# Shaping a nanobody against DNA stabilization protein

The nanobody covers a largely helical surface of DNA stabilization protein from Xanthomonadaceae, where arginines and a glutamine lie among alanines, leucines and aromatic rings, with loops around the edge.

Target sequence: MTTVAQIVARSLRLLRVVDSNEAPEAEDFETARIALNGMMRRWEANGLALGWQPVETLAETLPAPAEAEQAIAYNLALILRPEYGANLEPDVVQTANEGLAELRRDMLVANPLVLRQRLPGCGRYNIYTDEYEG

Starting nanobody: QVQLVESGGGLVQAGGSLRLSCAASGSIRSLDFMGWYRQAPGKQRELVAAIFGKNATLYADSVKGRFTISRDNAKNTVYLQMNSLKPGDTAVYYCNLDQPEYGREVDYWGQGTQVTVSS

Modelled complex:
């Protein structure tokens, strides 16, 4: 069972290995938690439905399948790097991209109807809610 | 290849104190995340406290102000000082170390130490 704190710690460790020896502080963990919710919301909006529910605390269990944990941690590091002025090693970037691609392939195999529905109506603007629908 | 050994558990009356220790040995690559988790019978394992980065700490709301986590990097040991103990703190307490190994992240767990708080 992996907690939100563990996933965030893994992401922040990836950033630290590339850059200075400055250890992350508690504020960095909260910043990362907020970014995690944003990243996962974007993943679902782009068709990668992992059943994410926003996490409110670092102590709670990560609401994602175990096979998604590495992809989540590595991609979160990509999202956070600009805030920290970090450059990630190419191996980290490659692992992040390959992990996300693998999740997309696994979802397409398991849920072909979800992809079909997303393609025809994805991004249609609803004038009543002033939002895109997916 | 990392071994975590907890000690310091036992039986204590409500309001009392215990100090847990977790000594890490073996192929230690990083002490940047170490934590204490607990599991009461019939419940899921939950995070109690973690120490990470330079000196950042995290506590579950149920233990804030009563528990203090600390680390001695020279001894590869993390401590949990538990004060003002309540019967609801009764659980097996597990030490956790999360470190990078061979292109992936691996977490290690101790065997656990029983803490029992009597009313």
């Amino acid at each position: 069972m992996t907690t939100v704190a563990q996933i965030v710690a893994r992401s922040l460790r990836l950033l630290r290995v590339v850059d200075s020896n400055e250890a992350p502080e508690a504020e960095d963990f909260e910043t990362a938690r907020i970014a995690l919710n944003g990243m996962m919301r974007r993943w679902e909006a782009n068709g990668l439905a992992l059943g994410w529910q926003p996490v409110e605390t670092l102590a709670e269990t990560l609401p994602a399948p175990a096979e998604a944990e590495q992809a989540i941690a590595y991609n979160l590091a990509l999202i956070l790097r600009p805030e920290y002025g970090a450059n990630l090693e190419p191996d980290v970037v490659q692992t992040a991209n390959e992990g996300l691609a693998e999740l997309r392939r696994d979802m397409l195999v398991a849920n072909p109807l979800v992809l079909r529905q997303r393609l025809p109506g994805c991004g249609r603007y609803n004038i009543y809610t002033d939002e895109y629908e997916g | 290849q990392v071994q975590l050994v907890e000690s310091g558990g036992g039986l204590v009356q409500a309001g009392g104190s215990l100090r847990l220790s977790c000594a890490a040995s073996g192929s230690i690559r990083s002490l940047d995340f170490m934590g204490w988790y607990r599991q009461a019978p019939g419940k899921q394992r939950e995070l109690v406290a973690a120490i990470f980065g330079k000196n950042a700490t995290l506590y579950a709301d149920s233990v804030k102000g009563r528990f203090t986590i600390s680390r001695d990097n020279a001894k590869n040991t993390v401590y949990l000082q538990m004060n003002s103990l309540k019967p609801g703190d009764t659980a097996v307490y597990y030490c956790n170390l999360d470190q990078p190994e061979y292109g992936r992240e691996v977490d290690y767990w101790g065997q656990g130490t029983q803490v029992t708080v009597s009313s």

All structures and binding effects described here are predicted by computer, not measured in a laboratory. Residues are numbered sequentially along each chain, without an antibody numbering scheme. Target residues are labelled as such, and all others belong to the binder.

At the start, the binding loops CDR1 and CDR2 place F33 against target A5, Q6 and A9, and F52 against target F29. CDR3 meets target Q6, R10 and R13. Each round changes the incumbent, the best design so far.

## Around target Q6, R10, R13 and F29

Round 1. What do N96H, R104L and D107F do in CDR3?

Prediction: The variant ranks worse than the starting design. D107 hydrogen-bonds to target Q6, which N96 only grazes, while R104 has no stable partner. Phenylalanine cannot supply that hydrogen bond, a possible cause, but the variant cannot be placed reliably on the target.

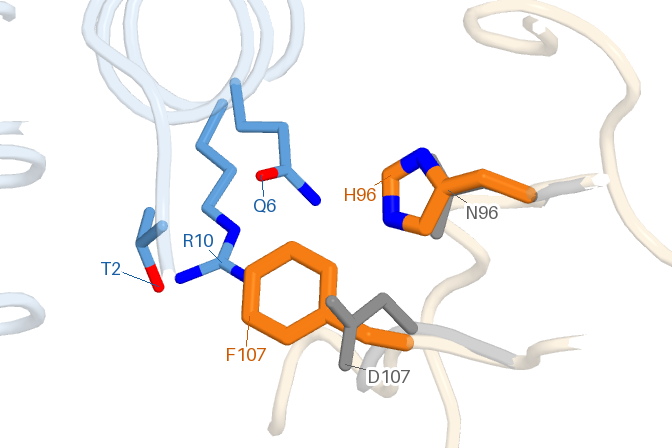
D107F and N96H are overlaid on the earlier pose near target Q6 and R10, with old side chains gray, new ones orange and target residues blue. The close-ups each come from a single predicted structure, whose polar contacts are dashed; the discussion ignores those that don't recur across predictions.

Round 2. How do F52W and G53A in CDR2 fare with D98P in CDR3?

Prediction: They are computed to be unfavorable, and the binding geometry is uncertain. In the incumbent, D98 forms salt bridges with target R10 and R13, plus a backbone hydrogen bond to the latter. Proline removes that charge, while the other changes add bulk near target F29 and P24.

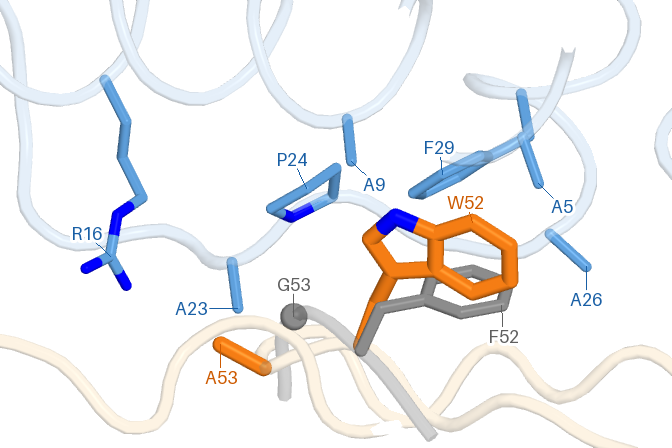
F52W and G53A are overlaid on the earlier pose near target A23, P24 and F29.

Round 3. What follows from F52R, N96D and D98I?

Prediction: The design ranks worse, with no dependable placement. It gives up the ring beside target F29 and the acid facing the target arginines. A new aspartate at 96 does not rescue the combination.

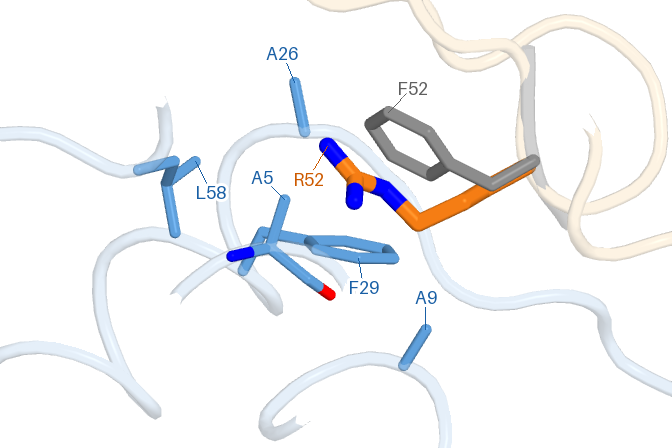
F52R is overlaid on the earlier pose near target A9 and F29.

Round 4. What does D98F do alone?

Prediction: The modelled interface deteriorates. The new contacts are uncertain, but this change isolates position 98. Phenylalanine cannot form salt bridges with target R10 and R13, suggesting that a small, negatively charged side chain matters here.

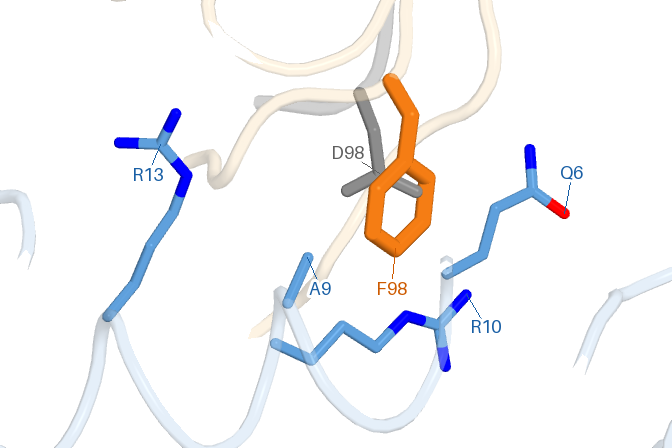
D98F is shown with target Q6, R10 and R13.

Round 5. How does E105F fare further along CDR3?

Prediction: It ranks better and becomes the incumbent. Glutamate lies against target R10 and pairs with target R13. Phenylalanine gives up the salt bridge but touches both arginines, reaches target L14 and Y74, and makes a backbone hydrogen bond to target Q70. The broader contact plausibly outweighs the lost charge in this design.

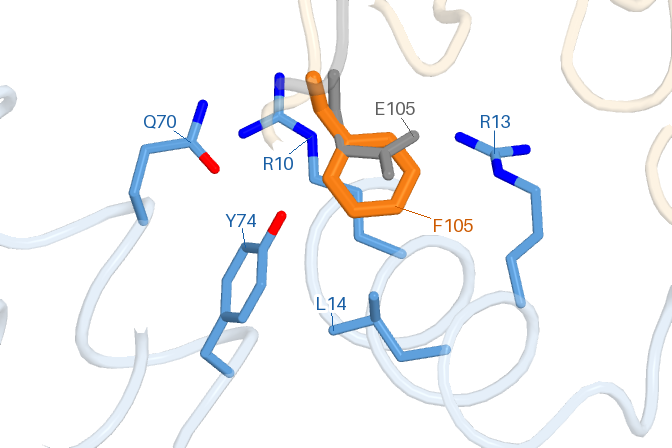
E105F is shown with target R10, R13, L14, Q70 and Y74.

Round 6. What happens with D98L, Q99E and F105W?

Prediction: The variant ranks far worse and finds no reliable pose. Leucine removes the salt bridges at 98, and tryptophan enlarges the ring beside target L14 and Y74. An acid at 99, which only skims target R13 in the incumbent, is not enough to compensate.

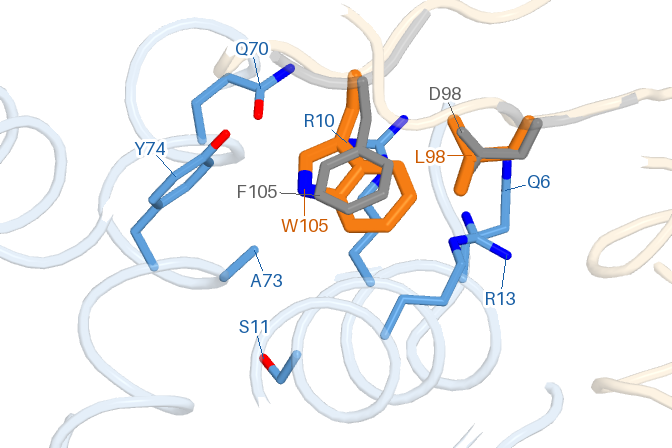
F105W and D98L are overlaid on the earlier pose near target R10, R13 and Y74.

## Target E25 and the flanks of R13

Round 7. What comes of N55R in CDR2 with Q99R and P100E in CDR3?

Prediction: The modelled interface improves greatly, and all three changes carry forward. N55 has no lasting contact, whereas R55 forms a salt bridge with target E25. Positions 99 and 100 still only brush target R13. That arginine loses contact with F105 but gains contact with F52 and L31, including a backbone hydrogen bond with L31. Both the new charge pair and this rearrangement may help, though no single change can take the credit.

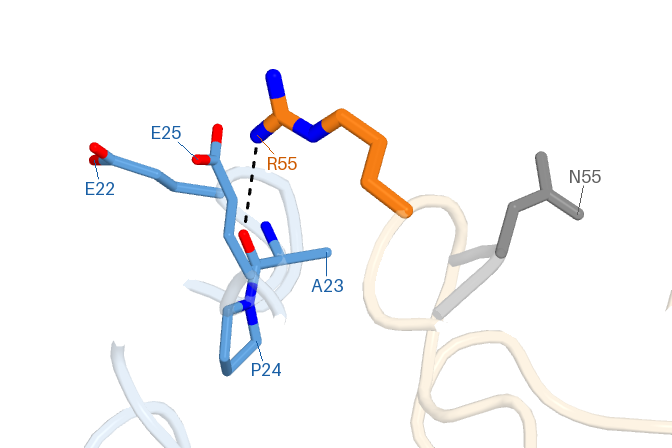
N55R is shown with target E22, A23, P24 and E25.

Round 8. Where do L31F in CDR1, R99A and R104Q lead?

Prediction: The set is computed to be unfavorable. F31 loses leucine's contact and backbone hydrogen bond with target R13, which now meets D32 and F105. A99 and Q104 make only glancing contacts. Elsewhere, A56 leaves target E25, and framework Y37 and R45 leave target M1, suggesting a wider shift in fit.

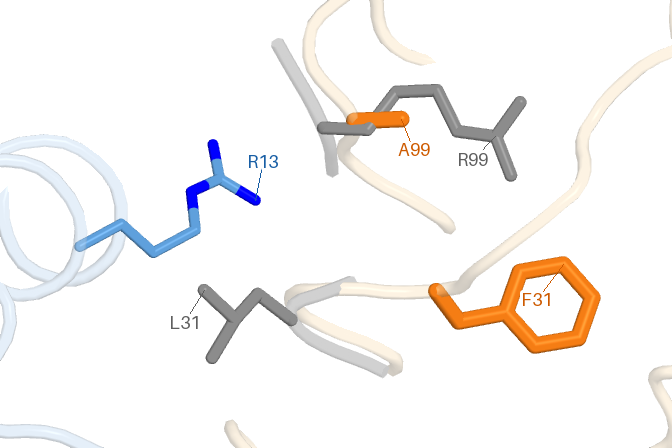
L31F and R99A are shown near target R13, with the old binder overlaid on the new pose.

Round 9. What is the effect of E100I, F105R and D107N?

Prediction: The design ranks far worse, and its position on the target is unresolved. The changes replace the ring against target L14 and Y74 and alter the partner of target Q6. They also make CDR3 more positive beside target R10 and R13, so repulsion is a reasonable suspicion.

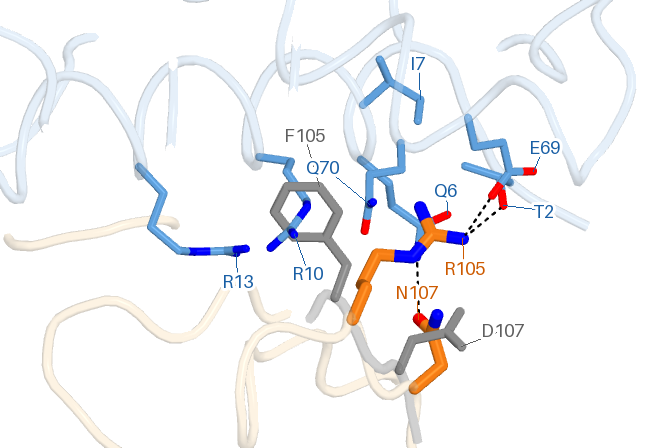
F105R and D107N are shown with target Q6, R10 and R13.

## The patches around target F29 and L14

Round 10. Does L58I in CDR2 alter the ranking?

Prediction: It ranks about the same, so the incumbent stays. Isoleucine keeps leucine's contacts with target F29 and target L58 while losing target A26. This spot appears to accept either branched hydrophobic shape.

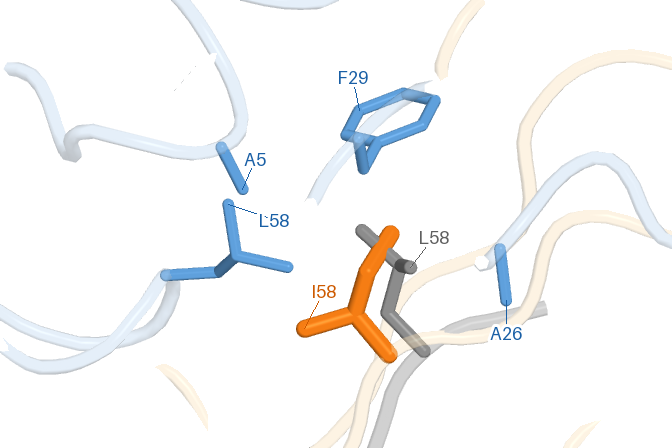
Binder L58I is shown with target A26, F29 and L58.

Round 11. How do F52I, A56G and D107E compare with the incumbent?

Prediction: The modelled interface deteriorates. F52 nestles among target A9, L12, R13, P24 and F29, whereas isoleucine meets target A9, V18 and F29. Glycine loses alanine's contacts with target E25 and F29. Since E107 preserves the hydrogen bond to target Q6, looser CDR2 packing is the likelier cause.

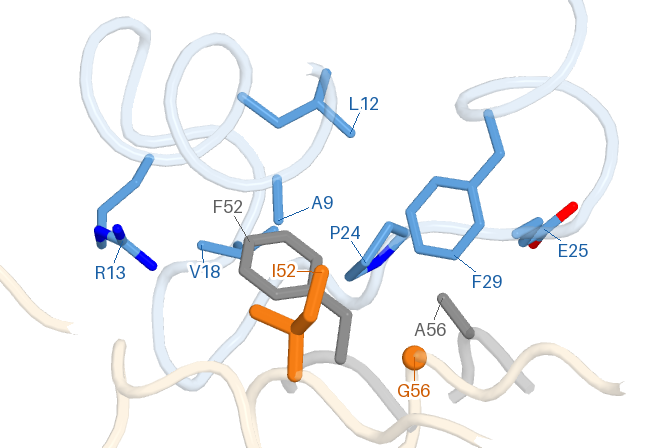
F52I and A56G are shown with target L12, P24, E25 and F29.

Round 12. What do I28L, K54P and F105E produce?

Prediction: The result is computed to be roughly neutral, and the incumbent remains. Position 28 still lacks a stable contact, while P54 settles against target A23. E105 trades the hydrophobic contacts around target L14 for its former salt bridge with target R13. Either the ring's advantage depends on the surrounding sequence, or the other changes offset its loss.

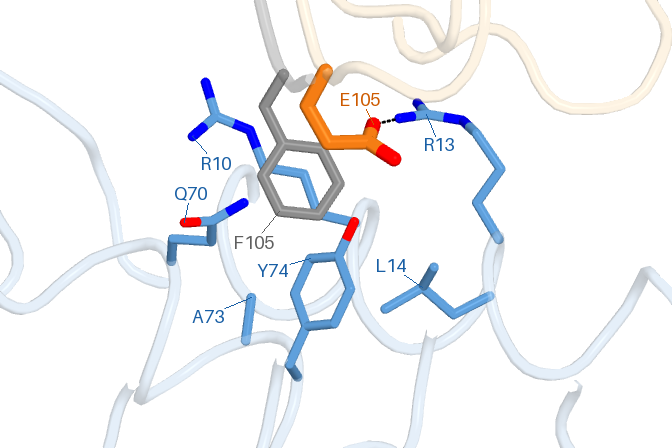
F105E is shown with target R10, R13, L14 and Y74.

Round 13. What results from F52M, A56H and F105V?

Prediction: The modelled interface deteriorates sharply. H56 gains hydrogen bonds to the backbone of target P24, E25 and A26. However, M52 loses target L12, P24 and F29, and V105 retains only target R10. New hydrogen bonds need not improve a design when hydrophobic contacts disappear alongside them.

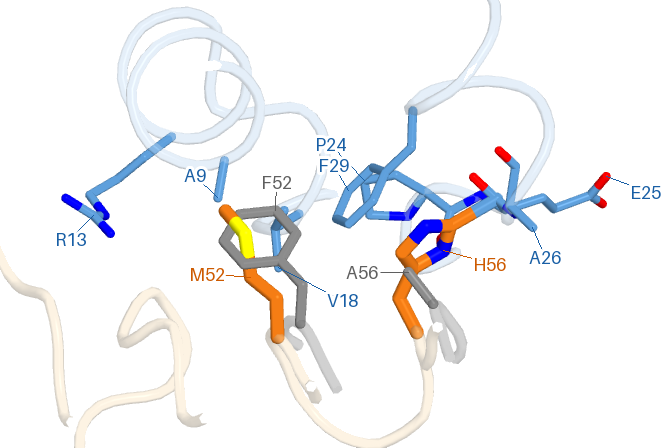
F52M and A56H are shown with target P24, E25, A26 and F29.

Round 14. What does F52W do by itself?

Prediction: It ranks worse. Tryptophan keeps target P24 and F29 and reaches target V18, but loses target A9, L12 and R13. L31 also stops resting against target R13. The larger ring seems to sit differently, suggesting that shape matters beyond aromatic character.

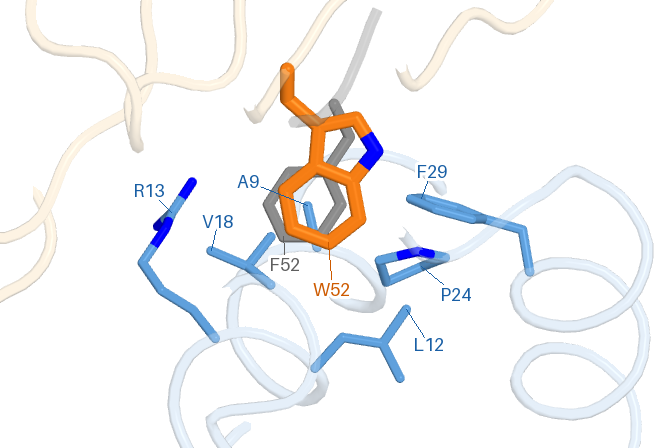
F52W is shown with target A9, L12, V18, P24 and F29.

Round 15. And F105Q by itself?

Prediction: The ranking is essentially unchanged, and the incumbent stays. Glutamine gives up target L14, A73 and Y74, remains against target R10, and hydrogen-bonds to target R13. A polar contact can apparently stand in for the ring's packing.

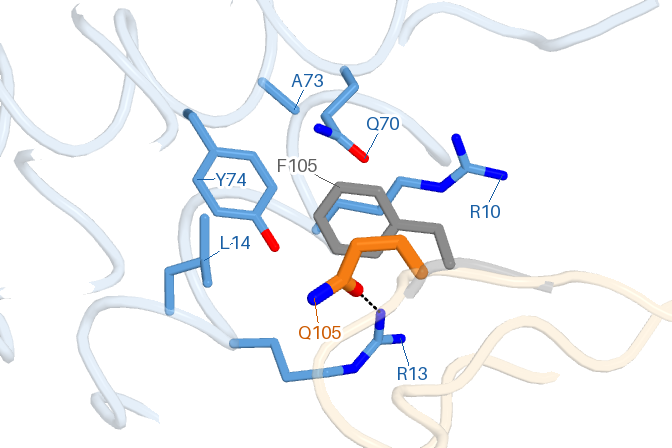
F105Q is shown with target R10, R13, L14 and Y74.

## The target helix bearing Q6 and A9, and its neighbors

Round 16. How does F33L combine with F105M and D107E?

Prediction: The combination is computed to be favorable and becomes the incumbent. L33 keeps target Q6 and A9, while target A5 passes to binder L58. M105 lies along target R10, R13 and L14, and E107 maintains the hydrogen bond to target Q6. Framework L47 gains target T3, although Y37 loses its hydrogen bonds to target T3 and Q6, and F52 loses target R13. These mixed exchanges do not clearly explain the gain.

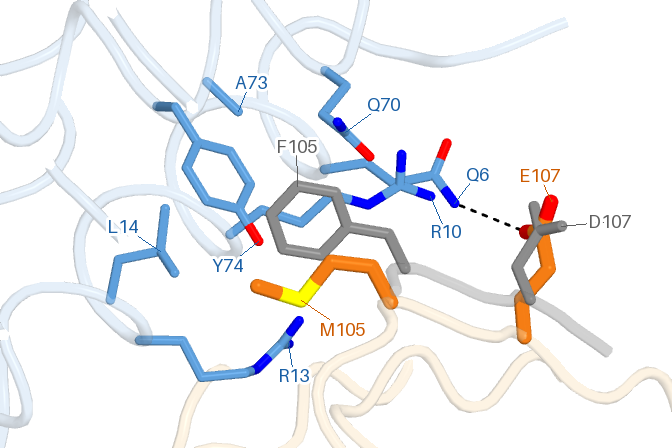
F105M and D107E are shown with target Q6, R10, R13 and L14.

Round 17. What about F52L, R99Q and E100W?

Prediction: They are computed to be strongly unfavorable. L52 touches target V18 and F29 but loses target A9, L12 and P24. W100 reaches target L14 and Y74 as M105 loses target R13 and L14, so these side chains may compete for space. Position 99 stays at the fringe of target R13.

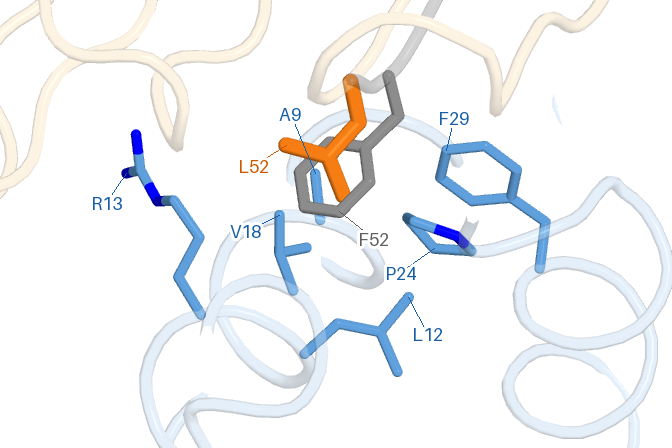
F52L is shown with target A9, L12, V18, P24 and F29.

Round 18. How do F52R, A56K and G103D turn out?

Prediction: The variant ranks far worse, with no trustworthy geometry. Long, positive side chains replace the nonpolar ones beside target F29, where burying charge is probably costly. G103 only grazes target Y74, and the effect of aspartate there is unclear.

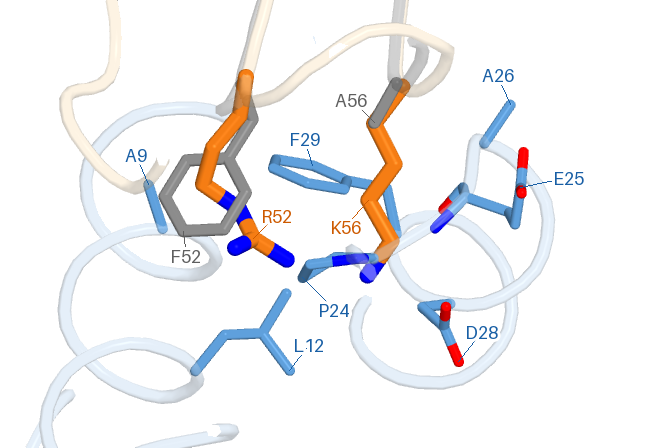
F52R and A56K are overlaid on the earlier pose near target P24, E25 and F29.

## The whole interface

The best design comes from round 16 and ranks far better than the start. It carries F33L, N55R, Q99R, P100E, E105M and D107E.

Final nanobody: QVQLVESGGGLVQAGGSLRLSCAASGSIRSLDLMGWYRQAPGKQRELVAAIFGKRATLYADSVKGRFTISRDNAKNTVYLQMNSLKPGDTAVYYCNLDREEYGRMVEYWGQGTQVTVSS

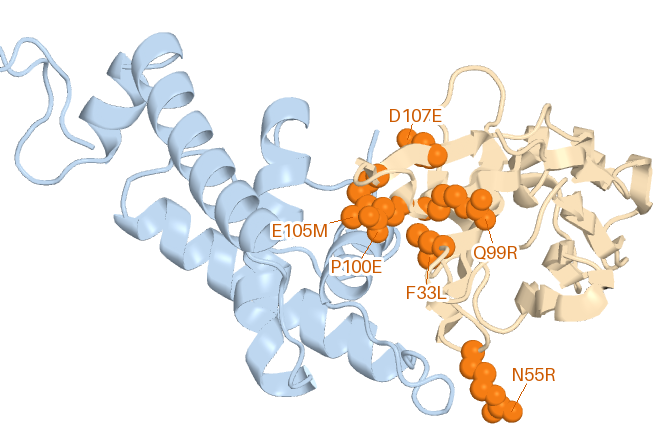
The final complex shows the target in pale blue and the binder in pale orange, with side chains that differ from the start as orange spheres.

The predictions favor aspartate at 98, paired with target R10 and R13, and phenylalanine at 52, fitted among target A9, L12, P24 and F29. Every variant that replaces either ranks worse, including a lone change at each position.

Around them, the favored design has L31 against target R13, leucine at 33 against target Q6 and A9, and a small alanine at 56 beside target F29. Framework Y37 and L47 cover target T3. Position 58 accepts leucine or isoleucine, and either acid at 107 can hydrogen-bond to target Q6. Position 105 is more permissive, suiting side chains that lie along target R10 and either reach target L14 or bond to target R13. R55, R99 and E100 are favored as a group, although the salt bridge to target E25 is not among the final design's main contacts.

The predictions argue against removing the acid at 98 or resizing the ring at 52. More tentatively, since the changes come in combinations, they discourage added bulk at 31, charge beside target F29, and arginine at 105 facing the target's own arginines.